Editing an antibody against an acidic helical surface on a DNA-binding domain

The difficulty with this site is its mixture of chemistries. The target is a DNA binding HTH domain-containing protein from Fastidiosibacteraceae, and the antibody sits on a helical face rich in glutamate and aspartate, with small greasy patches between the acids and a polar loop at one edge. A good binder has to answer the negative charge without losing its hold on the patches. No laboratory measurements were used: the structures and the binding outcomes alike are computational predictions.

The target sequence: MAATMHYKLKPDEQSAETFPLREVVRKRVQHYYKMVSQEGLNPDDVYELIMEETECPMIEATMDFTGGNQSRSARILGLNRGTFRKKLEQYNMLEAEDESPLK

The starting antibody, heavy and light variable domains, numbered sequentially along each chain: VH: QVQLVQSGAEVKKPGSSVKVSCKAFGGNLKRWAFSWVRQAPGQGLEWMGRIDLAFVERNYAQKFQGRVTLIADKSTNTAYMELSSLRSEDTAVYYCAGGYGSYTYYGMAIWGQGTMVTVSS VL: DIQMTQSPSSLSASVGDRVTITCRASQGIDKYLAWYQQKPEKAPKSLIYAASRLQSGVPSRFSGSGSGTDFTLTISSLQPEDFATYYCQQSYGNSWTFGGGTKVEIK

Predicted structure:
């Protein structure tokens, strides 16, 4: 059987669009702790792990919504432009521009 | 620059097992995911499985389920692939390949040099 | 498993030619598709990820397009170093697969 332990939502009843976001996050974090326990490992960097997994797609969706407008995306997300640009760099989302600014 | 360096070539008898290592240099594996991909002589690329170190998950291609075991040791920055019950059809070059965090679902950015495993009777 | 049908299986081209390679998935895979280049006796090299994003250090003559089921790798002006075998690979879900490869040869 598949080795994947991903939490699976049923169609129409528990889709990601209709299931409360807070519960999606809770269930996925609980699943992570279950997997770590089953493997005999210690949890590590859970805050950073979950933040990356949620923040990156949130920024991607916002950039899609604004057509790639960094200033507007930052404003929509409630972030100053410097902070937002650092997050784009962190998540490697500046690839539409030259990745080597100095040559 | 992260580099993946694999263990050396091996010659094995049918029925035995092989364990290929893949060590990362220039970064740490804490949030990496690794795939193992093989290529028989004159053939295309074949995905064997993946280990996600961040979420503690393993996925195996159905063909290899039960014969392949993927392992990682964060303290030595090394991933391992163990393939058991070897057959002559398992003669191939075995590659490790991987990347950081959530980007591993978009592809395999960094590849090891490959390890030739020859299974001969 | 999601089957990846890559075409053509081989092609001959001259330096300067525009080369197009296609890859079709047996079901929708959004943009979870990558392109790799492999030269003889070498490991594959990442060219394109997320269907259209160019990997760092890859020349801009390479481009990828498509989403869903139909994907294309284009080399706008073929160079001598581009003669190689190209593979697409889907990363949708828990079981990943490669296309059969396209060998690009000197005409």
């Amino acid at each position: 059987m598949a080795a994947t332990m991903h939490y699976k939502l049923k169609p129409d009843e528990q889709s990601a669009e209709t299931f409360p976001l807070r519960e999606v996050v809770r269930k996925r974090v609980q699943h992570y702790y279950k997997m770590v326990s089953q493997e005999g490992l210690n949890p590590d960097d859970v805050y950073e792990l979950i933040m990356e997994e949620t923040e990156c797609p949130m920024i991607e969706a916002t950039m899609d919504f604004t057509g790639g407008n960094q200033s507007r995306s930052a404003r929509i997300l409630g972030l100053n432009r410097g902070t937002f640009r650092k997050k784009l760099e962190q998540y490697n989302m500046l690839e539409a521009e030259d990745e080597s600014p100095l040559k | 620059q992260v580099q993946l360096v694999q263990s050396g070539a091996e010659v094995k008898k049918p029925g035995s097992s092989v364990k290929v290592s893949c060590k990362a240099f220039g970064g740490n594996l804490k949030r990496w995911a690794f795939s193992w991909v093989r290529q028989a002589p004159g053939q295309g690329l074949e995905w064997m499985g993946r280990i996600d170190l961040a979420f503690v998950e393993r996925n195996y291609a159905q063909k290899f389920q039960g014969r392949v075991t993927l392992i990682a040791d964060k303290s030595t920055n090394t991933a391992y692939m163990e393939l058991s019950s070897l057959r002559s059809e398992d003669t191939a070059v075995y590659y490790c390949a991987g990347g950081y965090g959530s980007y591993t679902y978009y592809g395999m950015a960094i590849w090891g040099q490959g390890t030739m495993v020859t299974v001969s009777s | 498993d999601i089957q990846m049908t890559q075409s053509p299986s081989s092609l001959s081209a001259s330096v300067g030619d525009r080369v197009t390679i296609t890859c079709r998935a047996s079901q929708g895979i959004d943009k979870y598709l990558a392109w790799y280049q492999q030269k003889p006796e070498k490991a594959p090299k990442s060219l394109i990820y997320a269907a259209s994003r160019l990997q760092s250090g890859v020349p801009s003559r390479f481009s990828g397009s498509g989403s869903g089921t139909d994907f294309t790798l284009t080399i706008s002006s073929l160079q001598p170093e581009d003669f190689a075998t190209y593979y697409c690979q889907q990363s949708y879900g828990n079981s990943w697969t490669f296309g059969g490869g396209t060998k690009v040869e000197i005409k």

In the starting model, heavy-chain K30, R31 and R58 formed salt bridges with target acids (D44 and D45, E48 and E52, and E39), while heavy-chain E57 paired with target R28. Heavy-chain F55 lay against target L49 and E53, and V56 against E39 and L41. Heavy-chain Y103 packed on target N92 and hydrogen-bonded to its backbone, and light-chain R53 bridged to E60. This was the first incumbent.

The first trial joined two swaps, V to N at heavy-chain position 56 and N to Y at light-chain position 94. Edited this way, the binder was predicted to bind less strongly, and the incumbent stayed. V56 had packed on target E39 and L41, while light-chain N94 had no steady contact. The new model was too uncertain to place either side chain. Polar N probably suits the greasy side of L41 less well than V, though the pair cannot be separated.

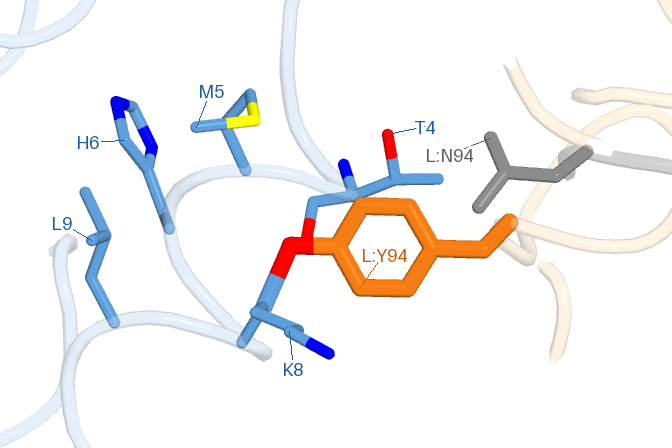
Light-chain N94Y, old side chain gray and new one orange, with target residues T4, M5, H6, K8 and L9 in blue. These views use one predicted model apiece and draw its polar contacts as dashes; the discussion ignores those that don't recur across predictions.

The next trial combined A to G at heavy-chain position 54 with Y to I at heavy-chain position 103. The computed consequence for complex formation was no difference, so the incumbent stayed. Position 54 only grazed target Y32 and L49 before and after. I103 gave up the hydrogen bond to N92 but packed on M93, and F55 gained I50. Greasy contact may have offset the lost polar one.

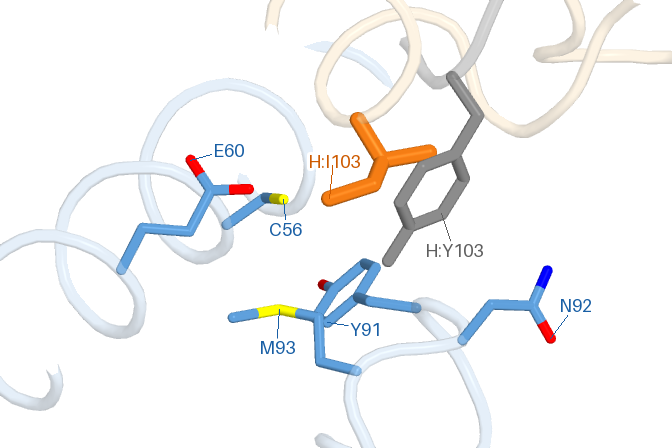
Heavy-chain Y103I beside target residues C56, E60, Y91, N92 and M93.

Then came R to A at heavy-chain position 31 with R to S at heavy-chain position 58. Basically, the pair pushed predicted binding downward, and by a large margin; the incumbent stayed. R31 had bridged to target E48 and E52, and R58 to E39. Neither replacement could be placed reliably, but neither carries a charge, so the likely reason is that acids on the target were left unanswered.

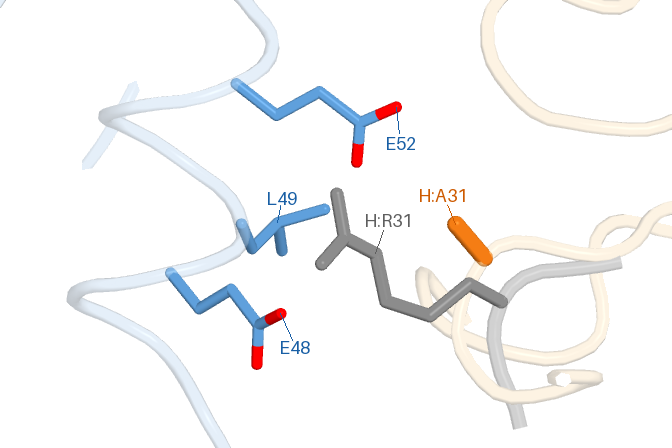
Heavy-chain R31A, laid onto the earlier design's pose, with target residues E48, L49 and E52.

Another trial put L at heavy-chain position 31 in place of R, and K at heavy-chain position 103 in place of Y. Predicted affinity diminished versus the incumbent, which was kept. L31 cannot form the salt bridges R31 had made with target E48 and E52, and K103 replaced the tyrosine at N92. The model gave no dependable position for either. Loss of charge at 31 is a plausible cause, but the swaps were not tested apart.

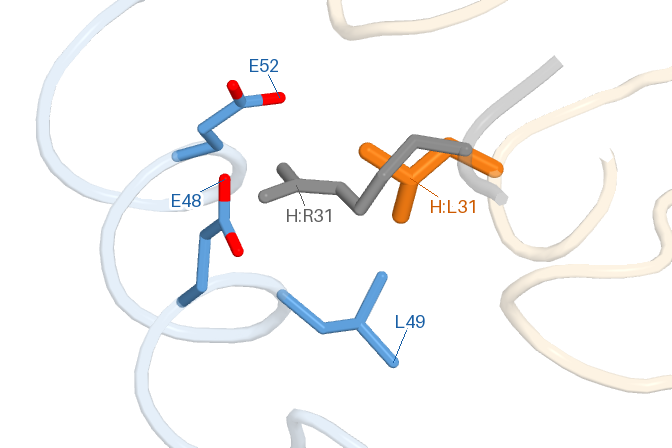
Heavy-chain R31L with target residues E48, L49 and E52.

Y replaced V at heavy-chain position 56 in the following trial. The call was flat predicted binding, and the incumbent stayed. Y56 kept the packing on target E39 and L41 and added V36, while F55 reached Y32 and I50 and E57 hydrogen-bonded to H31. Against that, light-chain R53 lost its salt bridge with E60. The gains and the loss may roughly cancel.

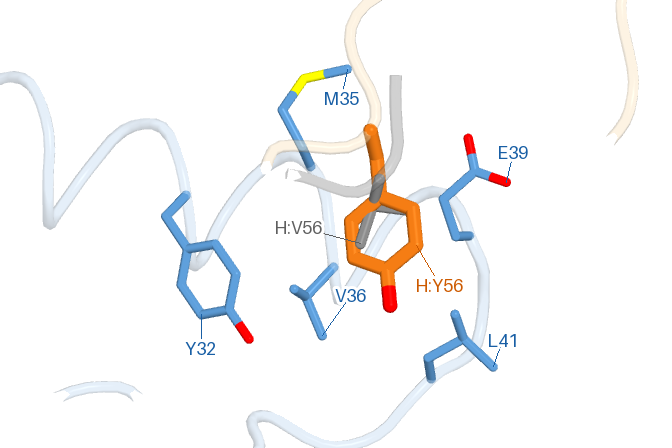
Heavy-chain V56Y with target residues Y32, M35, V36, E39 and L41.

Next was Y to R at heavy-chain position 100. The modelled grip on the target neither tightened nor loosened, so this swap was not carried forward. Y100 had touched nothing steadily, whereas R100 formed a salt bridge with target E52. In the shifted pose, light-chain R53 exchanged E60 for E95. The new bridge was perhaps worth little because R31 already served E52.

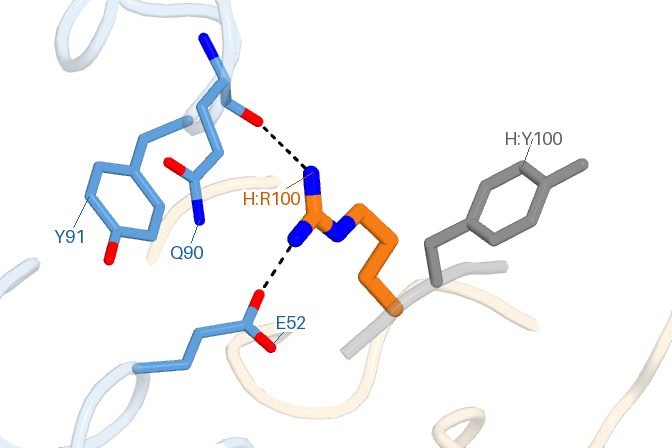
Heavy-chain Y100R with target residues E52, Q90 and Y91.

Y was changed to N at heavy-chain position 103. With this edit the binder was predicted to bind just as strongly, and the incumbent stayed. Y103's packing and hydrogen bond at target N92 were reduced to a light brush against Y91 and N92. That suggests the original contact contributed little to the predicted strength.

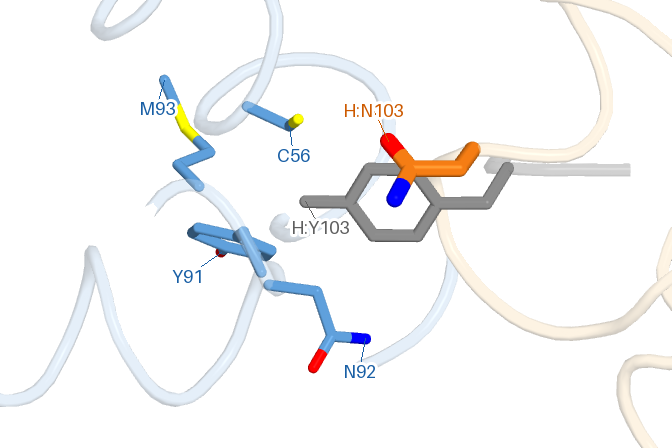
Heavy-chain Y103N with target residues C56, Y91, N92 and M93.

On the light chain, L was swapped for K at position 54. The computed consequence for the complex was again no difference, and the incumbent stayed. L54 had only grazed target E95, and K54 made no steady contact despite its positive charge. F55 of the heavy chain picked up I50 as the pose moved. A residue this far out at the edge probably has little influence.

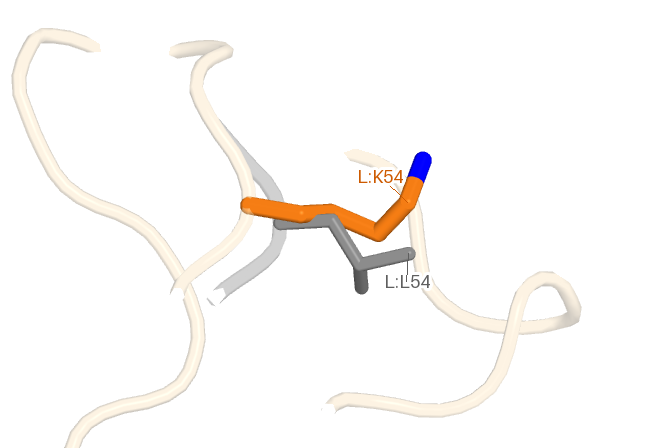
Light-chain L54K, with no target residue close enough to be drawn.

Y to R at heavy-chain position 100 was then tried together with M to F at heavy-chain position 108. Basically, the two swaps pushed predicted binding nowhere, and the incumbent stayed. R100 again bridged to target E52, and F55 again reached I50. Position 108 had no steady target contact with either side chain, which fits its having little direct effect.

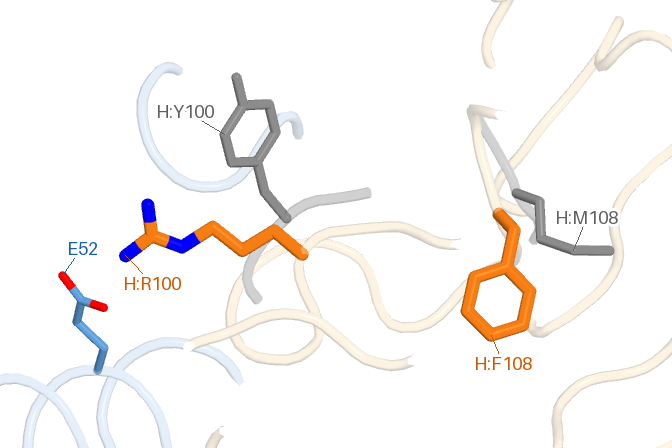
Heavy-chain Y100R and M108F, with target residue E52.

The next pair was F to E at heavy-chain position 55 and N to T at heavy-chain position 59. Predicted affinity diminished versus the incumbent, which stayed. F55 had packed on target L49 and E53, while N59 had touched nothing steadily. The new side chains could not be placed with confidence. A negative charge beside L49 and E53 is probably unwelcome, being both polar and of like charge to E53.

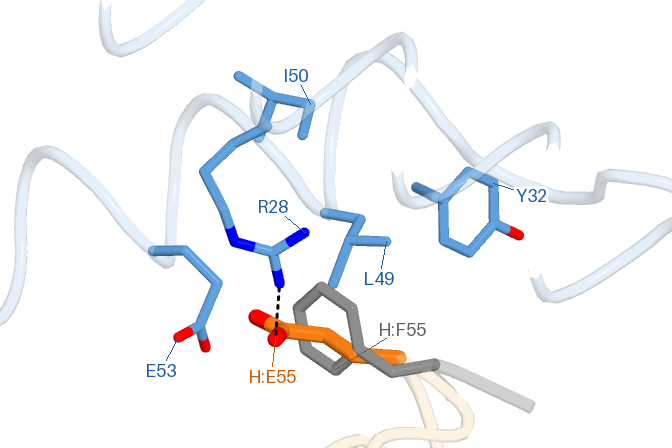
Heavy-chain F55E with target residues R28, Y32, L49, I50 and E53.

Heavy-chain position 103 returned, now as Y to V. The call was flat predicted binding, leaving the incumbent in place. V103 only brushed target N92, without the old hydrogen bond. Light-chain Y49 made a hydrogen bond to the N92 backbone instead, while light-chain R53 lost E60. The replacement bond may have compensated in part.

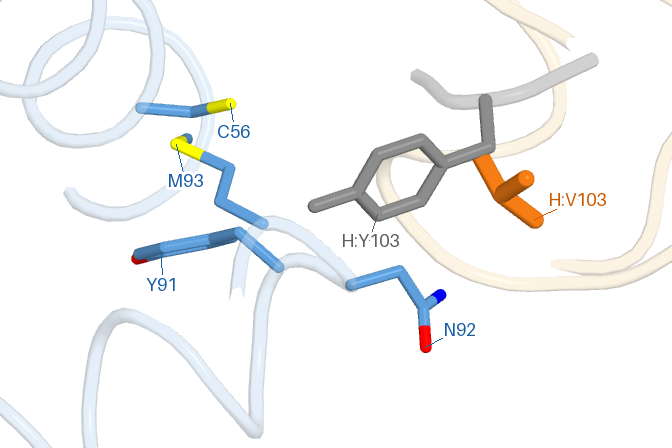
Heavy-chain Y103V with target residues C56, Y91, N92 and M93.

A further trial paired F to V at heavy-chain position 55 with Y to D at heavy-chain position 103. The grip of this variant was predicted to loosen, and the incumbent stayed. V is smaller than the F that had covered target L49 and E53, and D brings negative charge to an already acidic site. Either could be responsible, and the uncertain model does not settle which.

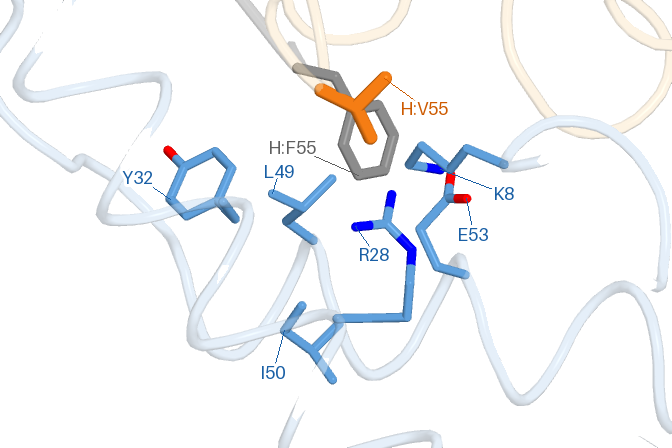
Heavy-chain F55V with target residues K8, R28, Y32, L49, I50 and E53.

Two heavy-chain swaps followed, Y to Q at position 103 and Y to R at position 105. So edited, the binder was predicted to bind more strongly, and it became the new incumbent. Q103 hydrogen-bonded to the backbone of target Y91 rather than N92, R105 lightly touched E53, and S102 packed on Y91. Positive charge near the acids may have helped, but the credit belongs to the pair.

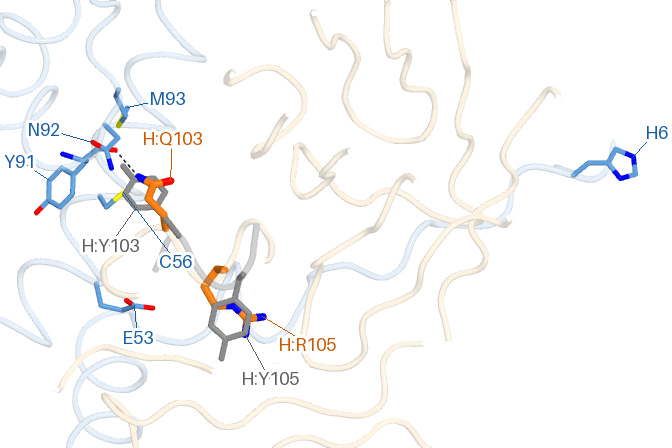
Heavy-chain Y103Q and Y105R with target residues H6, E53, C56, Y91, N92 and M93.

On that background, L became P at heavy-chain position 53. The computed consequence for complex formation was a gain, and P53 was carried forward. Neither side chain had a steady target contact, and the new pose lost both the S102 packing on Y91 and the light-chain R53 bridge to E60. The contacts do not explain this improvement.

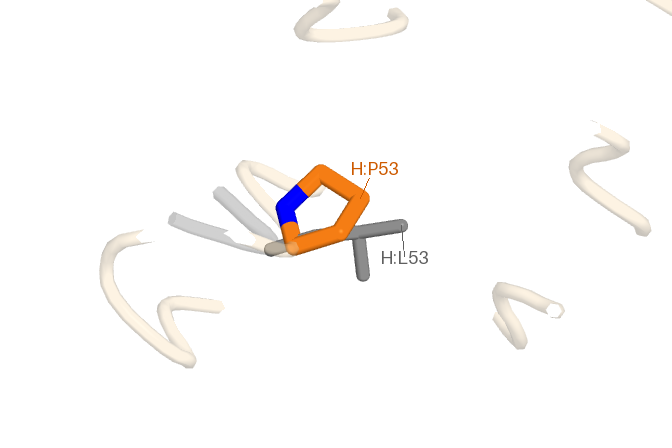
Heavy-chain L53P, with no target residue close enough to be drawn.

Next came Y to R at both heavy-chain positions 100 and 106. Basically, the pair pushed predicted binding upward, and it became the incumbent. Y100 had brushed target N92; R100 bridged to E52 and packed on Y91. Y106 had packed on and hydrogen-bonded to E60; R106 hydrogen-bonded to the N92 backbone. S102 gained a hydrogen bond to E52, although R31 gave up its bridge there. Added positive charge suits this acidic face, but the two swaps share the credit.

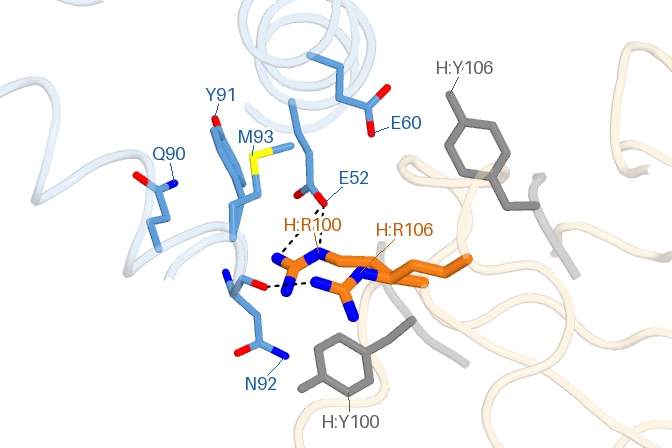
Heavy-chain Y100R and Y106R with target residues E52, E60, Q90, Y91, N92 and M93.

R to Y at heavy-chain position 31 was then joined with V to T at heavy-chain position 56. Predicted affinity fell far below the incumbent's, and the incumbent stayed. R31 had bridged to target E53 and packed on L49 and E52; Y31 packed only on E48. T56 barely touched M35, where V56 had packed on M35 and E39. Light-chain K31 also lost its bridge to D64. Missing charge at heavy-chain 31 is a likely contributor.

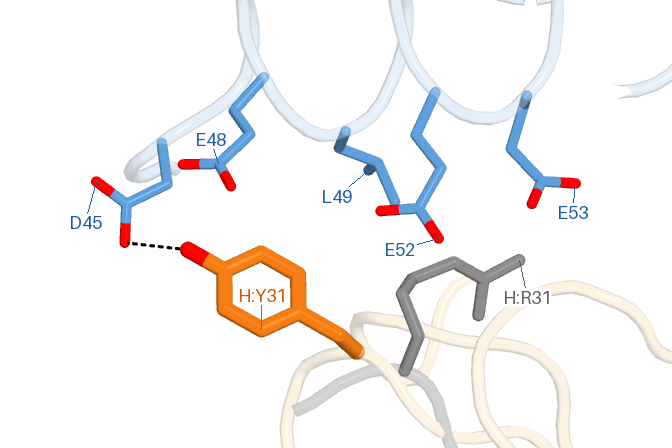
Heavy-chain R31Y with target residues D45, E48, L49, E52 and E53.

The last trial changed S to A at heavy-chain position 102 and R to F at heavy-chain position 106. The call was predicted binding sharply down, so the incumbent stayed. S102 had hydrogen-bonded to target E52, and A102 kept only packing on C56. F106 packed on E60 but lost R106's hydrogen bond to the N92 backbone. Q103 also lost C56 and M93. The loss of two polar contacts probably mattered, in proportions unknown.

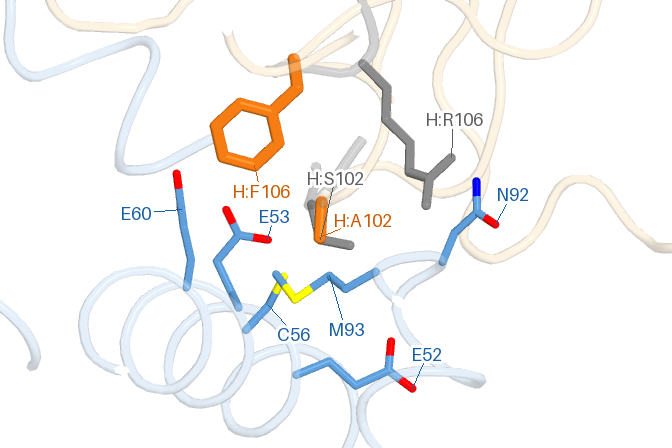
Heavy-chain S102A and R106F with target residues E52, E53, C56, E60, N92 and M93.

The overall best was therefore the design carrying heavy-chain L53P, Y100R, Y103Q, Y105R and Y106R, predicted to bind far more strongly than the start: VH: QVQLVQSGAEVKKPGSSVKVSCKAFGGNLKRWAFSWVRQAPGQGLEWMGRIDPAFVERNYAQKFQGRVTLIADKSTNTAYMELSSLRSEDTAVYYCAGGRGSQTRRGMAIWGQGTMVTVSS VL: DIQMTQSPSSLSASVGDRVTITCRASQGIDKYLAWYQQKPEKAPKSLIYAASRLQSGVPSRFSGSGSGTDFTLTISSLQPEDFATYYCQQSYGNSWTFGGGTKVEIK

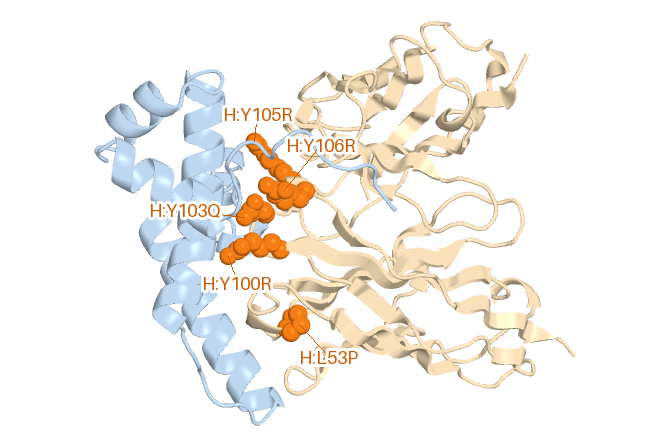
The whole final complex, target pale blue and binder pale orange, with the side chains that differ from the start as orange spheres.

What the predictions favor here is positive charge set around a greasy anchor. Arginine at heavy-chain 31 is the most consistent case: A, L and Y all fell, though always beside a second swap. In the final model R31 meets E53, K30 meets D45, R58 meets E39, R100 meets E52, R105 meets D64, and light-chain K31 also meets D64. Heavy-chain E57 is the useful exception, since it faces R28. R100 alone changed nothing, so its value may depend on its neighbors.

Heavy-chain 55 appears to want a large aromatic against L49, I50 and E53; E and V there both came in losing pairs. Position 56 accepted V or Y, while N and T appeared only in losing pairs. Position 103 is forgiving, with N and V neutral alone, and Q now reaching the Y91 backbone. S102 and R106 look worth keeping for their polar contacts. The things to avoid are stripping charge from 31, adding acids to this negative face, and trading polar groups for greasy ones near E52 and N92.